Side-chain changes in a minibinder against an Enterococcus DUF4649 protein

The site on this Enterococcus DUF4649 domain-containing protein posed a problem of mixed chemistry. Aromatic and aliphatic side chains lay among acidic groups and exposed backbone, so a binder had to cover nonpolar surface without stranding the polar atoms beside it. All structures and outcomes described here were computed, and no affinity was measured.

Target sequence: MLEIHYVKNGSKETAQYEDAKAFLASQYLEVPPFQDHYLVEEARLDGTVLELPEATIGGLFHFLTTQTK

Starting binder sequence: SLSRRDREALREIKRELERLEREARREGGASPELYRRALEALRRLIRVPGLPREARERARRALKRAEAGRMSFDQLVGFVKRQIAYAFAQAQ

Modelled complex:
Amino acid sequence: MLEIHYVKNGSKETAQYEDAKAFLASQYLEVPPFQDHYLVEEARLDGTVLELPEATIGGLFHFLTTQTK
Amino acid sequence: SLSRRDREALREIKRELERLEREARREGGASPELYRRALEALRRLIRVPGLPREARERARRALKRAEAGRMSFDQLVGFVKRQIAYAFAQAQ
Repeated sequence: MLEIHYVKNGSKETAQYEDAKAFLASQYLEVPPFQDHYLVEEARLDGTVLELPEATIGGLFHFLTTQTK
Repeated sequence: SLSRRDREALREIKRELERLEREARREGGASPELYRRALEALRRLIRVPGLPREARERARRALKRAEAGRMSFDQLVGFVKRQIAYAFAQAQ
């Protein structure tokens, strides 16, 4: 399970996905649910906190595309 | 599958998008010219023979949205970059 704690327009929000693949699928859309600049306060993949070089939705996307198959 | 020629084409499109982003930052925003070049990058993406079917379908829909004035420069550039990432991920 991928759990994302992010900030949207100043408001703290949480989203969950079954896996990294489901999150990536949502971001491939022409109108994705998250904007790349949204701050990511914490992301967990299967209980493990991800160490993001860039703590944004765009950074999370890049991290997961370089780690997952 | 994604041929060597297809990969080279995708990398060139990505490099062009990165140039457009740098120019937009330097200029403090995306001019109509930069927007037009981003649209051309999207059209080039659609023409890549080995582009996965799903990415091509999304790109055609995005092109219609952009031509209708419903995509910003940042949305357009981000979208094309994500389809390129998708194509490389599918080739794994």

The 92-residue binder presented helices 3 and 4 to the target stretch from Gln27 to Val31, where a helix gave way to a loop, and also reached target Asp36 and Phe61. Each candidate was made from, and compared with, the reference, meaning the best design up to that point. All changes were in the binder.

1. R58M/Q83M/Y86Q altered the binder residues around target Tyr28. Arg58 and Gln83 had hydrogen-bonded to its backbone, while Arg58 and Tyr86 had packed against it. The candidate ranked far worse and was dropped. It had no reliable pose, plausibly because methionine cannot replace those hydrogen bonds and glutamine offers no ring, although the causes could not be separated.

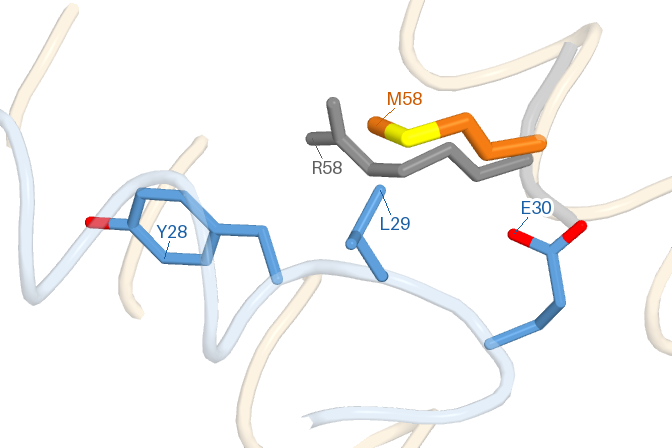
R58M, overlaid on the reference pose near target Tyr28, Leu29 and Glu30, with the old side chain gray, the new one orange and the target blue. Throughout, dashed lines are the polar contacts of just the one model drawn; the discussion ignores those that don't recur across predictions.

2. R82K changed a helix 4 arginine that had lain against target Gln27 and Phe61, hydrogen-bonded to the Gln27 backbone and formed a salt bridge with Asp36. The predicted effect was neutral, and arginine was retained. Lysine preserved the packing and salt bridge but lost the hydrogen bond, suggesting that a long cationic side chain mattered more than that bond.

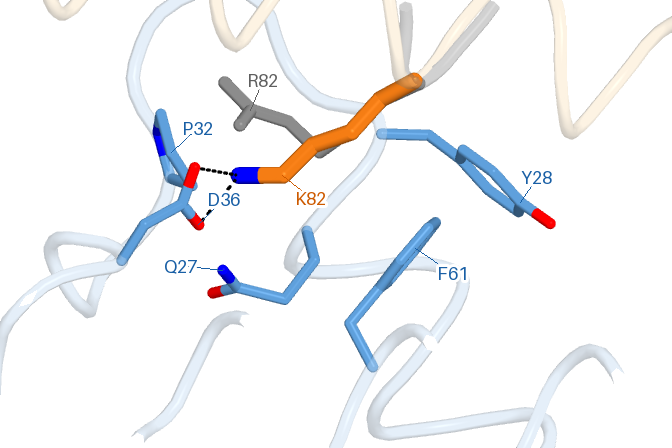
R82K beside target Gln27, Asp36 and Phe61.

3. R58K/F79D/R82K combined the same lysine with changes to binder Arg58, a partner of target Tyr28, and binder Phe79, which had rested on target Leu29 and Glu30. The modelled interaction became much weaker, and the reference stood. No dependable pose emerged. Since R82K alone had been tolerated, suspicion fell on the other changes, particularly an aspartate likely to repel Glu30.

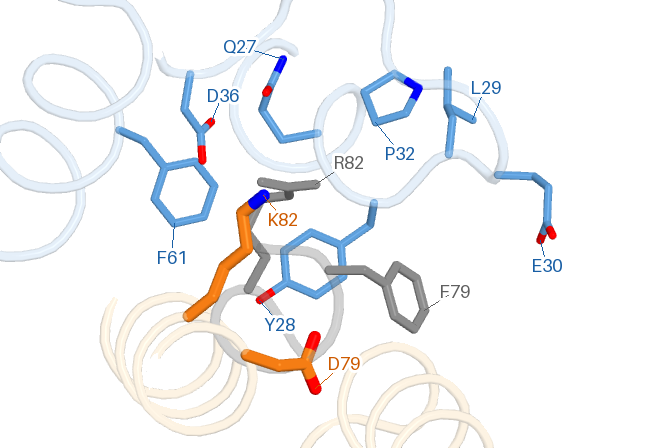
R82K and F79D with target Gln27, Leu29, Glu30 and Asp36.

4. A89V enlarged a helix 4 alanine that had made no consistent contact with the target. This candidate ranked better and became the reference. Valine just grazed target Tyr28, so it may have added a little nonpolar cover at the edge of the site.

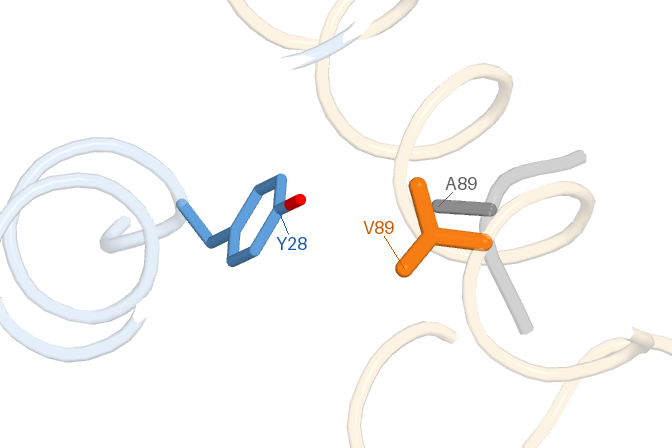
A89V near target Tyr28.

5. R82T/V89D replaced both that valine and the arginine spanning target Gln27, Phe61 and Asp36. The predicted effect was strongly negative, and neither change was kept. The model could not place the binder with confidence. Threonine was probably too short to reach Asp36 and had no charge to offer it, while aspartate may have been unwelcome beside an aromatic ring.

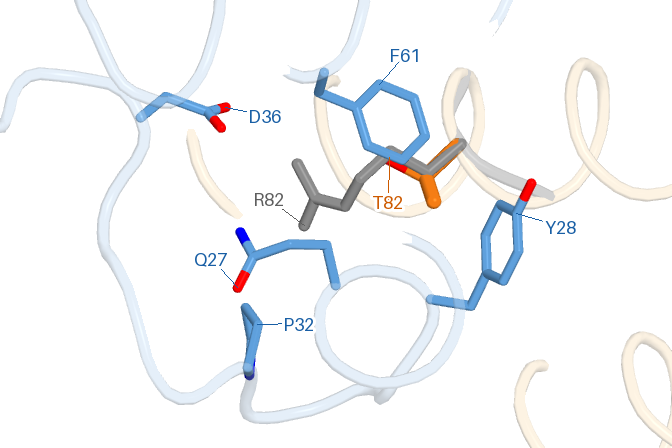
R82T, overlaid on the reference pose, with target Gln27, Asp36 and Phe61.

6. Q83N/Y86F shortened the binder amide bonded to the backbone of target Tyr28 and removed the hydroxyl from the binder ring packed against that residue. The modelled interaction grew stronger, and both changes were carried forward. Asn83 kept the hydrogen bond and Phe86 the packing. The hydroxyl thus appeared dispensable, but the unchanged contacts did not reveal the source of the gain.

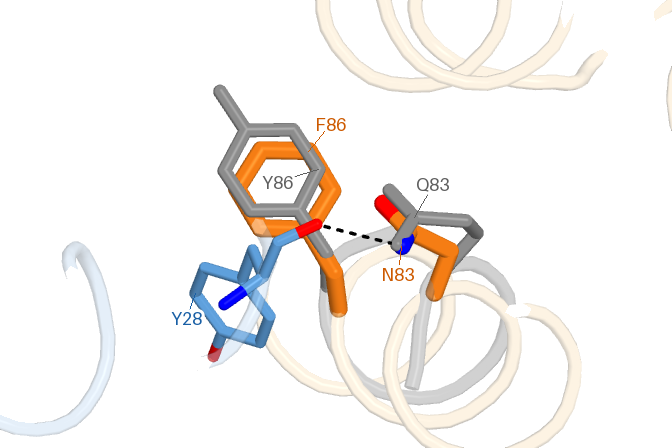
Q83N and Y86F beside target Tyr28.

7. F79Y/A85M added a hydroxyl to the binder ring lying on target Leu29 and Glu30, and lengthened the alanine that met target Phe61. The candidate ranked much worse and was set aside. Its pose was uncertain. Either addition could have crowded a close fit, and the hydroxyl might also have been buried without a partner.

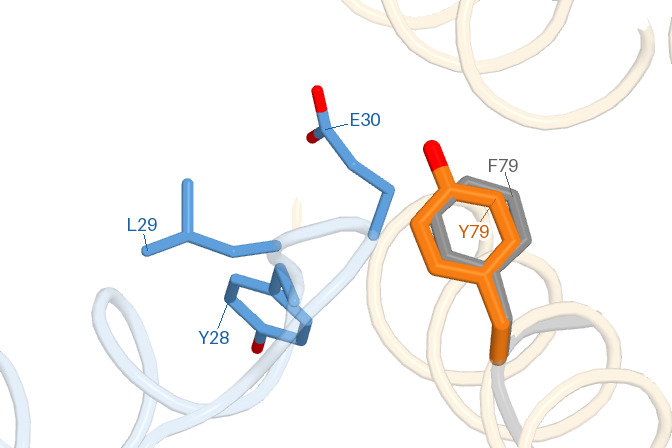
F79Y, overlaid on the reference pose, with target Leu29 and Glu30.

8. A62Y/F86L put a ring where binder Ala62 had brushed target Glu30, and removed the ring that had packed on target Tyr28. The modelled interaction weakened sharply, leaving the reference in place. Without a trustworthy pose, crowding by tyrosine could not be distinguished from a poorer fit of leucine against Tyr28.

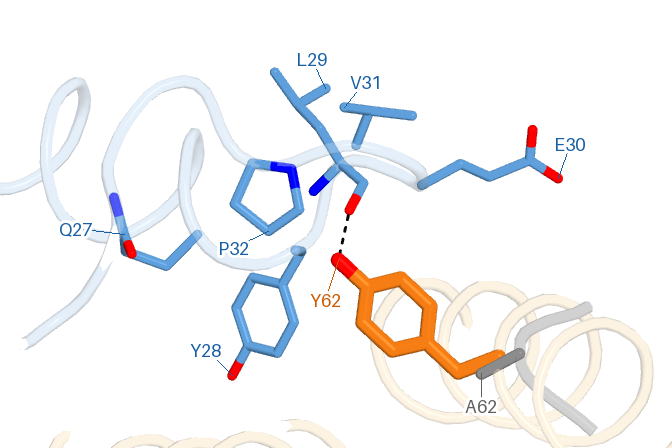
A62Y near target Leu29, Glu30 and Val31.

9. E21K/S72D/N83Q changed Glu21 in helix 1 and Ser72 in a binder loop, neither in steady contact with the target, and restored glutamine at the hydrogen bond to target Tyr28. The predicted effect was positive, making this the new reference. Gln83 kept that bond, while Lys21 and Asp72 stayed out of contact. Either amide evidently served, and the contacts left the improvement unexplained.

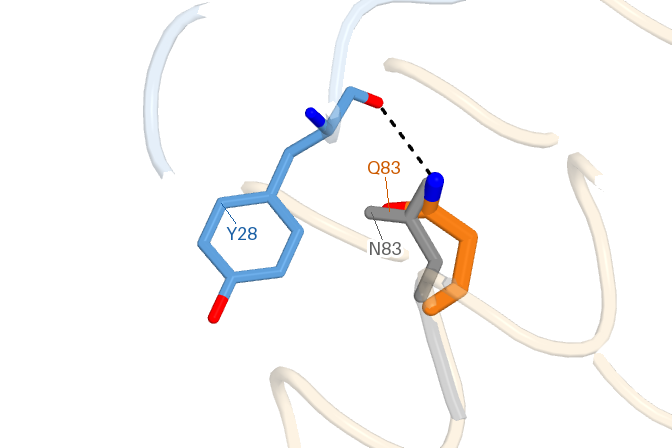
N83Q beside target Tyr28.

10. R61N/A62Y changed neighbours in helix 3. Arg61 had packed on target Glu30 and formed a salt bridge with it, whereas Ala62 had touched it only lightly. The candidate ranked worse and was not adopted. Asn61 hydrogen-bonded to Glu30 and Tyr62 packed on it. Binder Arg58 also gained packing there and binder Arg65 took over the salt bridge, but binder Phe79 lost target Leu29. This rearrangement seemed not to repay what it displaced. That Tyr62 could be accommodated at all pointed toward F86L as the larger problem in candidate 8.

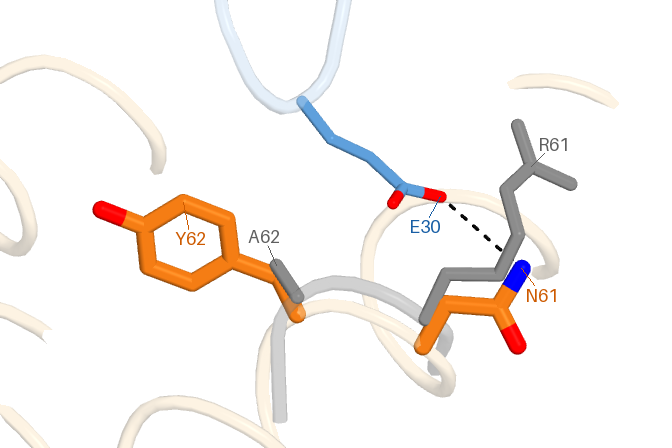
R61N and A62Y around target Glu30.

11. A62S/Q75E gave a hydroxyl to the alanine bordering target Glu30 and a charge to a helix 4 glutamine with no lasting target contact. The modelled interaction strengthened, and both changes entered the reference. Ser62 still only skimmed Glu30, and Glu75 remained out of contact. Binder Arg58 gained packing on Glu30 while binder Phe79 lost target Leu29, but the same shifts had occurred in candidate 10 and so could not explain the gain.

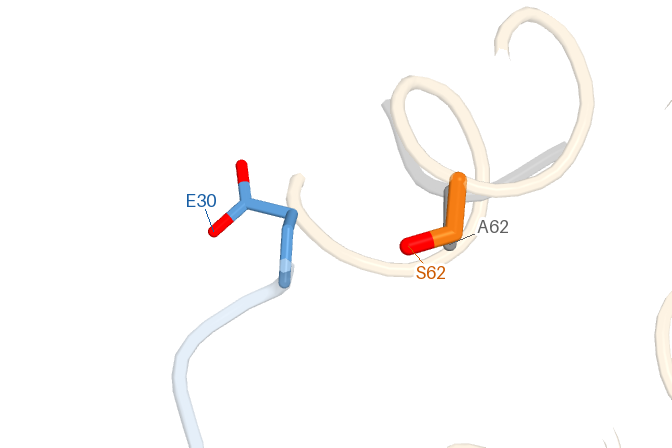
A62S next to target Glu30.

12. R65S/G78Y/F79M replaced binder Arg65 and Gly78, then in marginal contact with target Val31 and Asp36 respectively, together with the phenylalanine on target Glu30. The predicted effect was severely negative, and the candidate was discarded. No convincing pose was found. A tyrosine may not have fitted in the space left by glycine, and methionine lacked the flat face of Phe79.

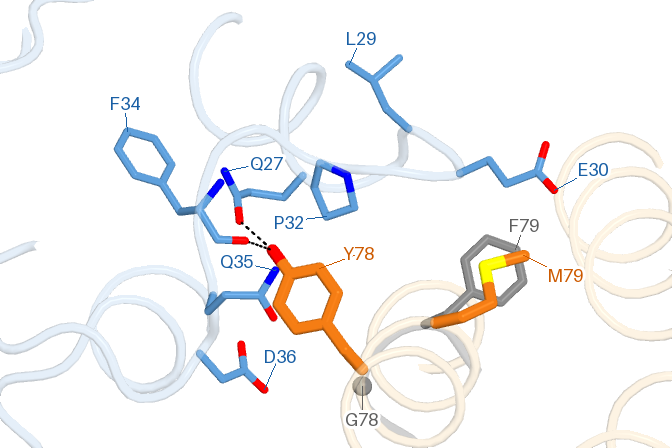
G78Y and F79M with target Leu29, Glu30 and Asp36.

13. L39E/R53E introduced acids in helices 2 and 3, at positions that had not steadily touched the target. The ranking was essentially unchanged, so the reference was kept. Neither glutamate engaged the target, which suggested that added negative charge was tolerated away from the site.

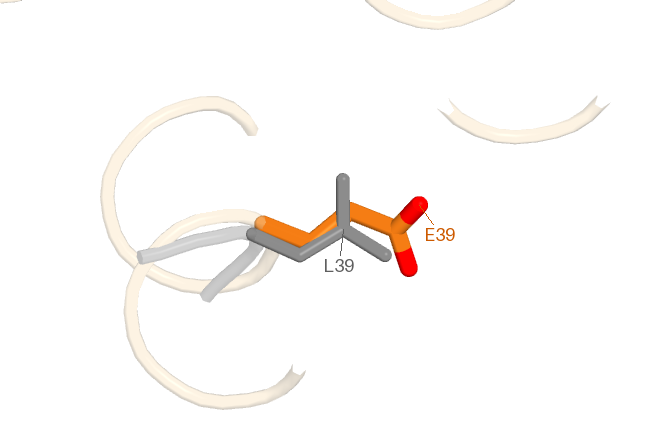
L39E, with no target residue close enough to be drawn.

14. R65K/G78S/V89I modestly altered the binder's light contacts with target Val31 and Asp36, along with Val89, which by then packed on target Thr65. The candidate ranked far worse and was rejected. The binder had no well-defined placement. Gly78 had now been replaced in two such candidates, hinting at little room there, although the lysine or the larger isoleucine could also have been responsible.

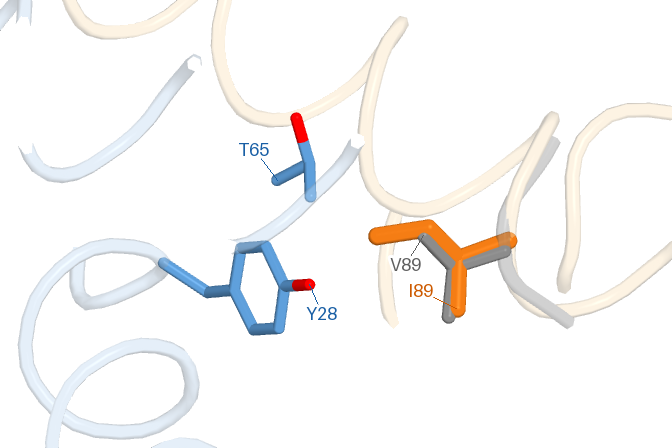
V89I with target Tyr28 and Thr65.

15. Q83L exchanged the binder amide bonded to the backbone of target Tyr28 for a hydrocarbon of similar size. The modelled interaction became far weaker, and glutamine stayed. This change alone was enough to leave the pose unresolved. Given that both glutamine and asparagine had worked, leucine probably left a backbone polar group covered but unpaired.

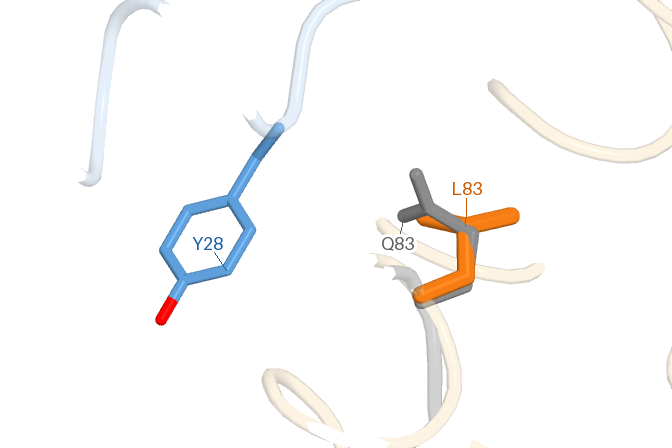
Q83L, overlaid on the reference pose, beside target Tyr28.

16. K14E/R61N/R65M changed a helix 1 lysine without steady target contact, the arginine salt-bridged to target Glu30, and the arginine that grazed target Val31. The predicted effect was positive, and all three changes were carried forward. Asn61 hydrogen-bonded to Glu30 and packed against it, Met65 packed on Val31, and binder Arg58 extended onto target Leu29. Glu14 made no regular contact. Methionine plausibly suited the nonpolar valine better than arginine had, though its contribution was not isolated. The contrast with candidate 10 suggested that the value of Asn61 depended on its neighbours.

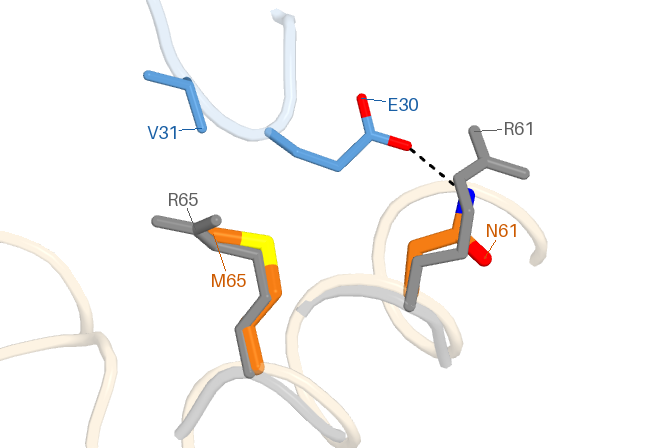
R61N and R65M with target Glu30 and Val31.

17. S62Y/F79M/R82L replaced the binder serine and phenylalanine adjoining target Glu30, and the arginine contacting target Gln27, Phe61 and Asp36. The ranking was much worse, and the reference held. No credible pose remained. Leucine could not pair with Asp36, a likely cost, but the lost ring at 79 and added bulk at 62 confounded the result.

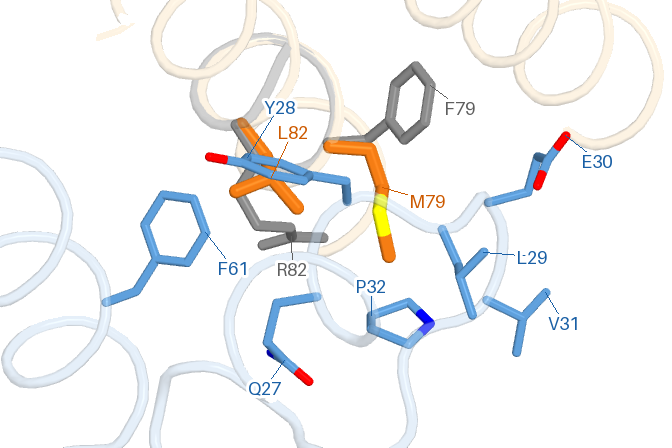
R82L and F79M, overlaid on the reference pose, with target Gln27, Glu30 and Phe61.

18. R58M/N61A/Q83N changed binder Arg58, which lay along target Tyr28, Leu29 and Glu30, binder Asn61, hydrogen-bonded to Glu30, and binder Gln83, which like Arg58 bonded to the Tyr28 backbone. The modelled interaction was greatly weakened, so none was retained. The pose became unreliable. Asn83 had been accepted earlier, making the loss of hydrogen-bonding groups at 58 and 61 the likelier cause.

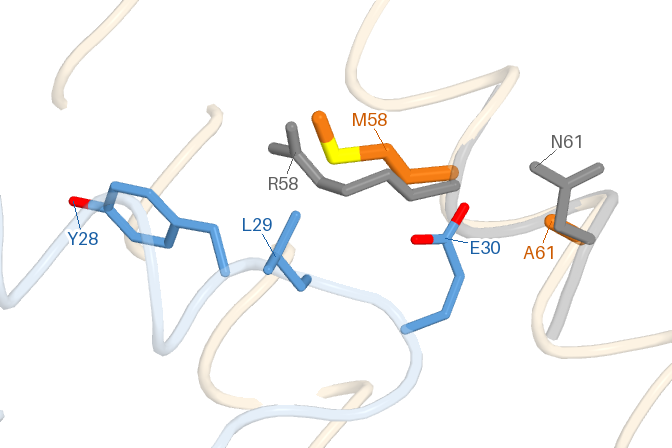
R58M and N61A, overlaid on the reference pose, with target Tyr28, Leu29 and Glu30.

19. S62R/F86I placed a cation at the binder's light contact with target Glu30 and a branched aliphatic side chain where Phe86 had met target Tyr28. The predicted effect was markedly negative, and the reference was unchanged. The model settled on no firm pose. Arginine may have been hard to accommodate, but the result also matched the earlier candidates lacking a ring at 86.

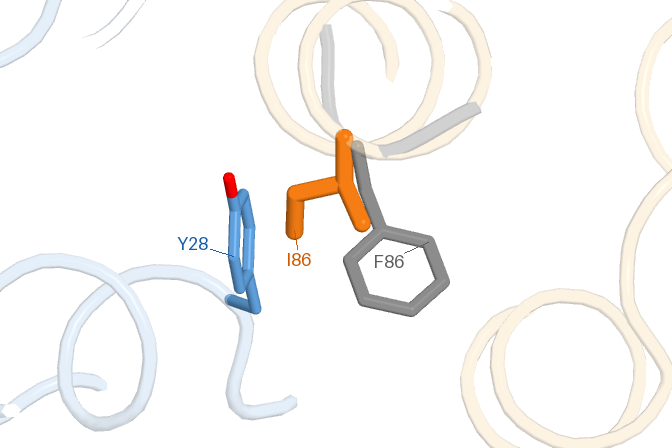
F86I, overlaid on the reference pose, beside target Tyr28.

Candidate 16 was the best design overall, ranking far better than the start with a confidently predicted interface. It carried K14E/E21K/R61N/A62S/R65M/S72D/Q75E/Y86F/A89V.

Final binder sequence: SLSRRDREALREIERELERLKREARREGGASPELYRRALEALRRLIRVPGLPREARERARNSLKMAEAGRMDFDELVGFVKRQIAFAFVQAQ

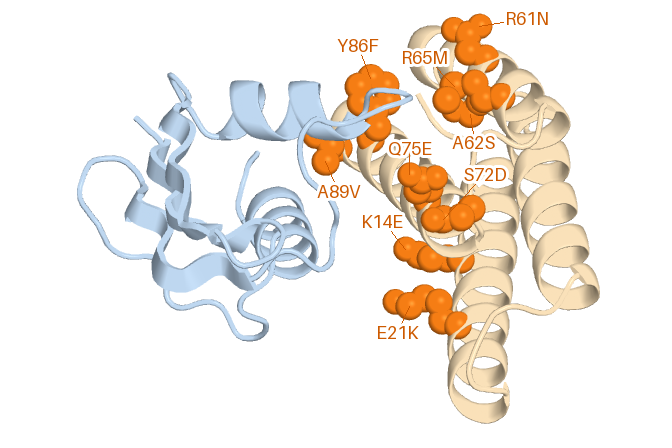
The final complex, with the target pale blue, the binder pale orange and side chains that differ from the start shown as orange spheres.

The predictions favored a binder that both paired with the backbone of target Tyr28 and packed against that residue. The clearest requirement was an amide, glutamine or asparagine, at binder position 83. Arg58 and an aromatic ring at 86 completed this group, although their losses were only tested alongside other changes. Position 82 favored a long cation, arginine or lysine, able to lie on target Gln27 and Phe61 and reach Asp36.

Around this core, the preferred design set binder Phe79 and Asn61 against target Glu30, with a small residue at 62. Nonpolar binder side chains covered the remainder: Met65 on target Val31, Ala85 on target Phe61 and Val89 on target Thr65. The predictions argued most directly against a hydrocarbon side chain at 83. Less certainly, because the changes came in combinations, they discouraged replacing Arg58 or Phe79, losing the charge at 82 or the ring at 86, enlarging Gly78 or Ala85, and placing acids at 79 or 89.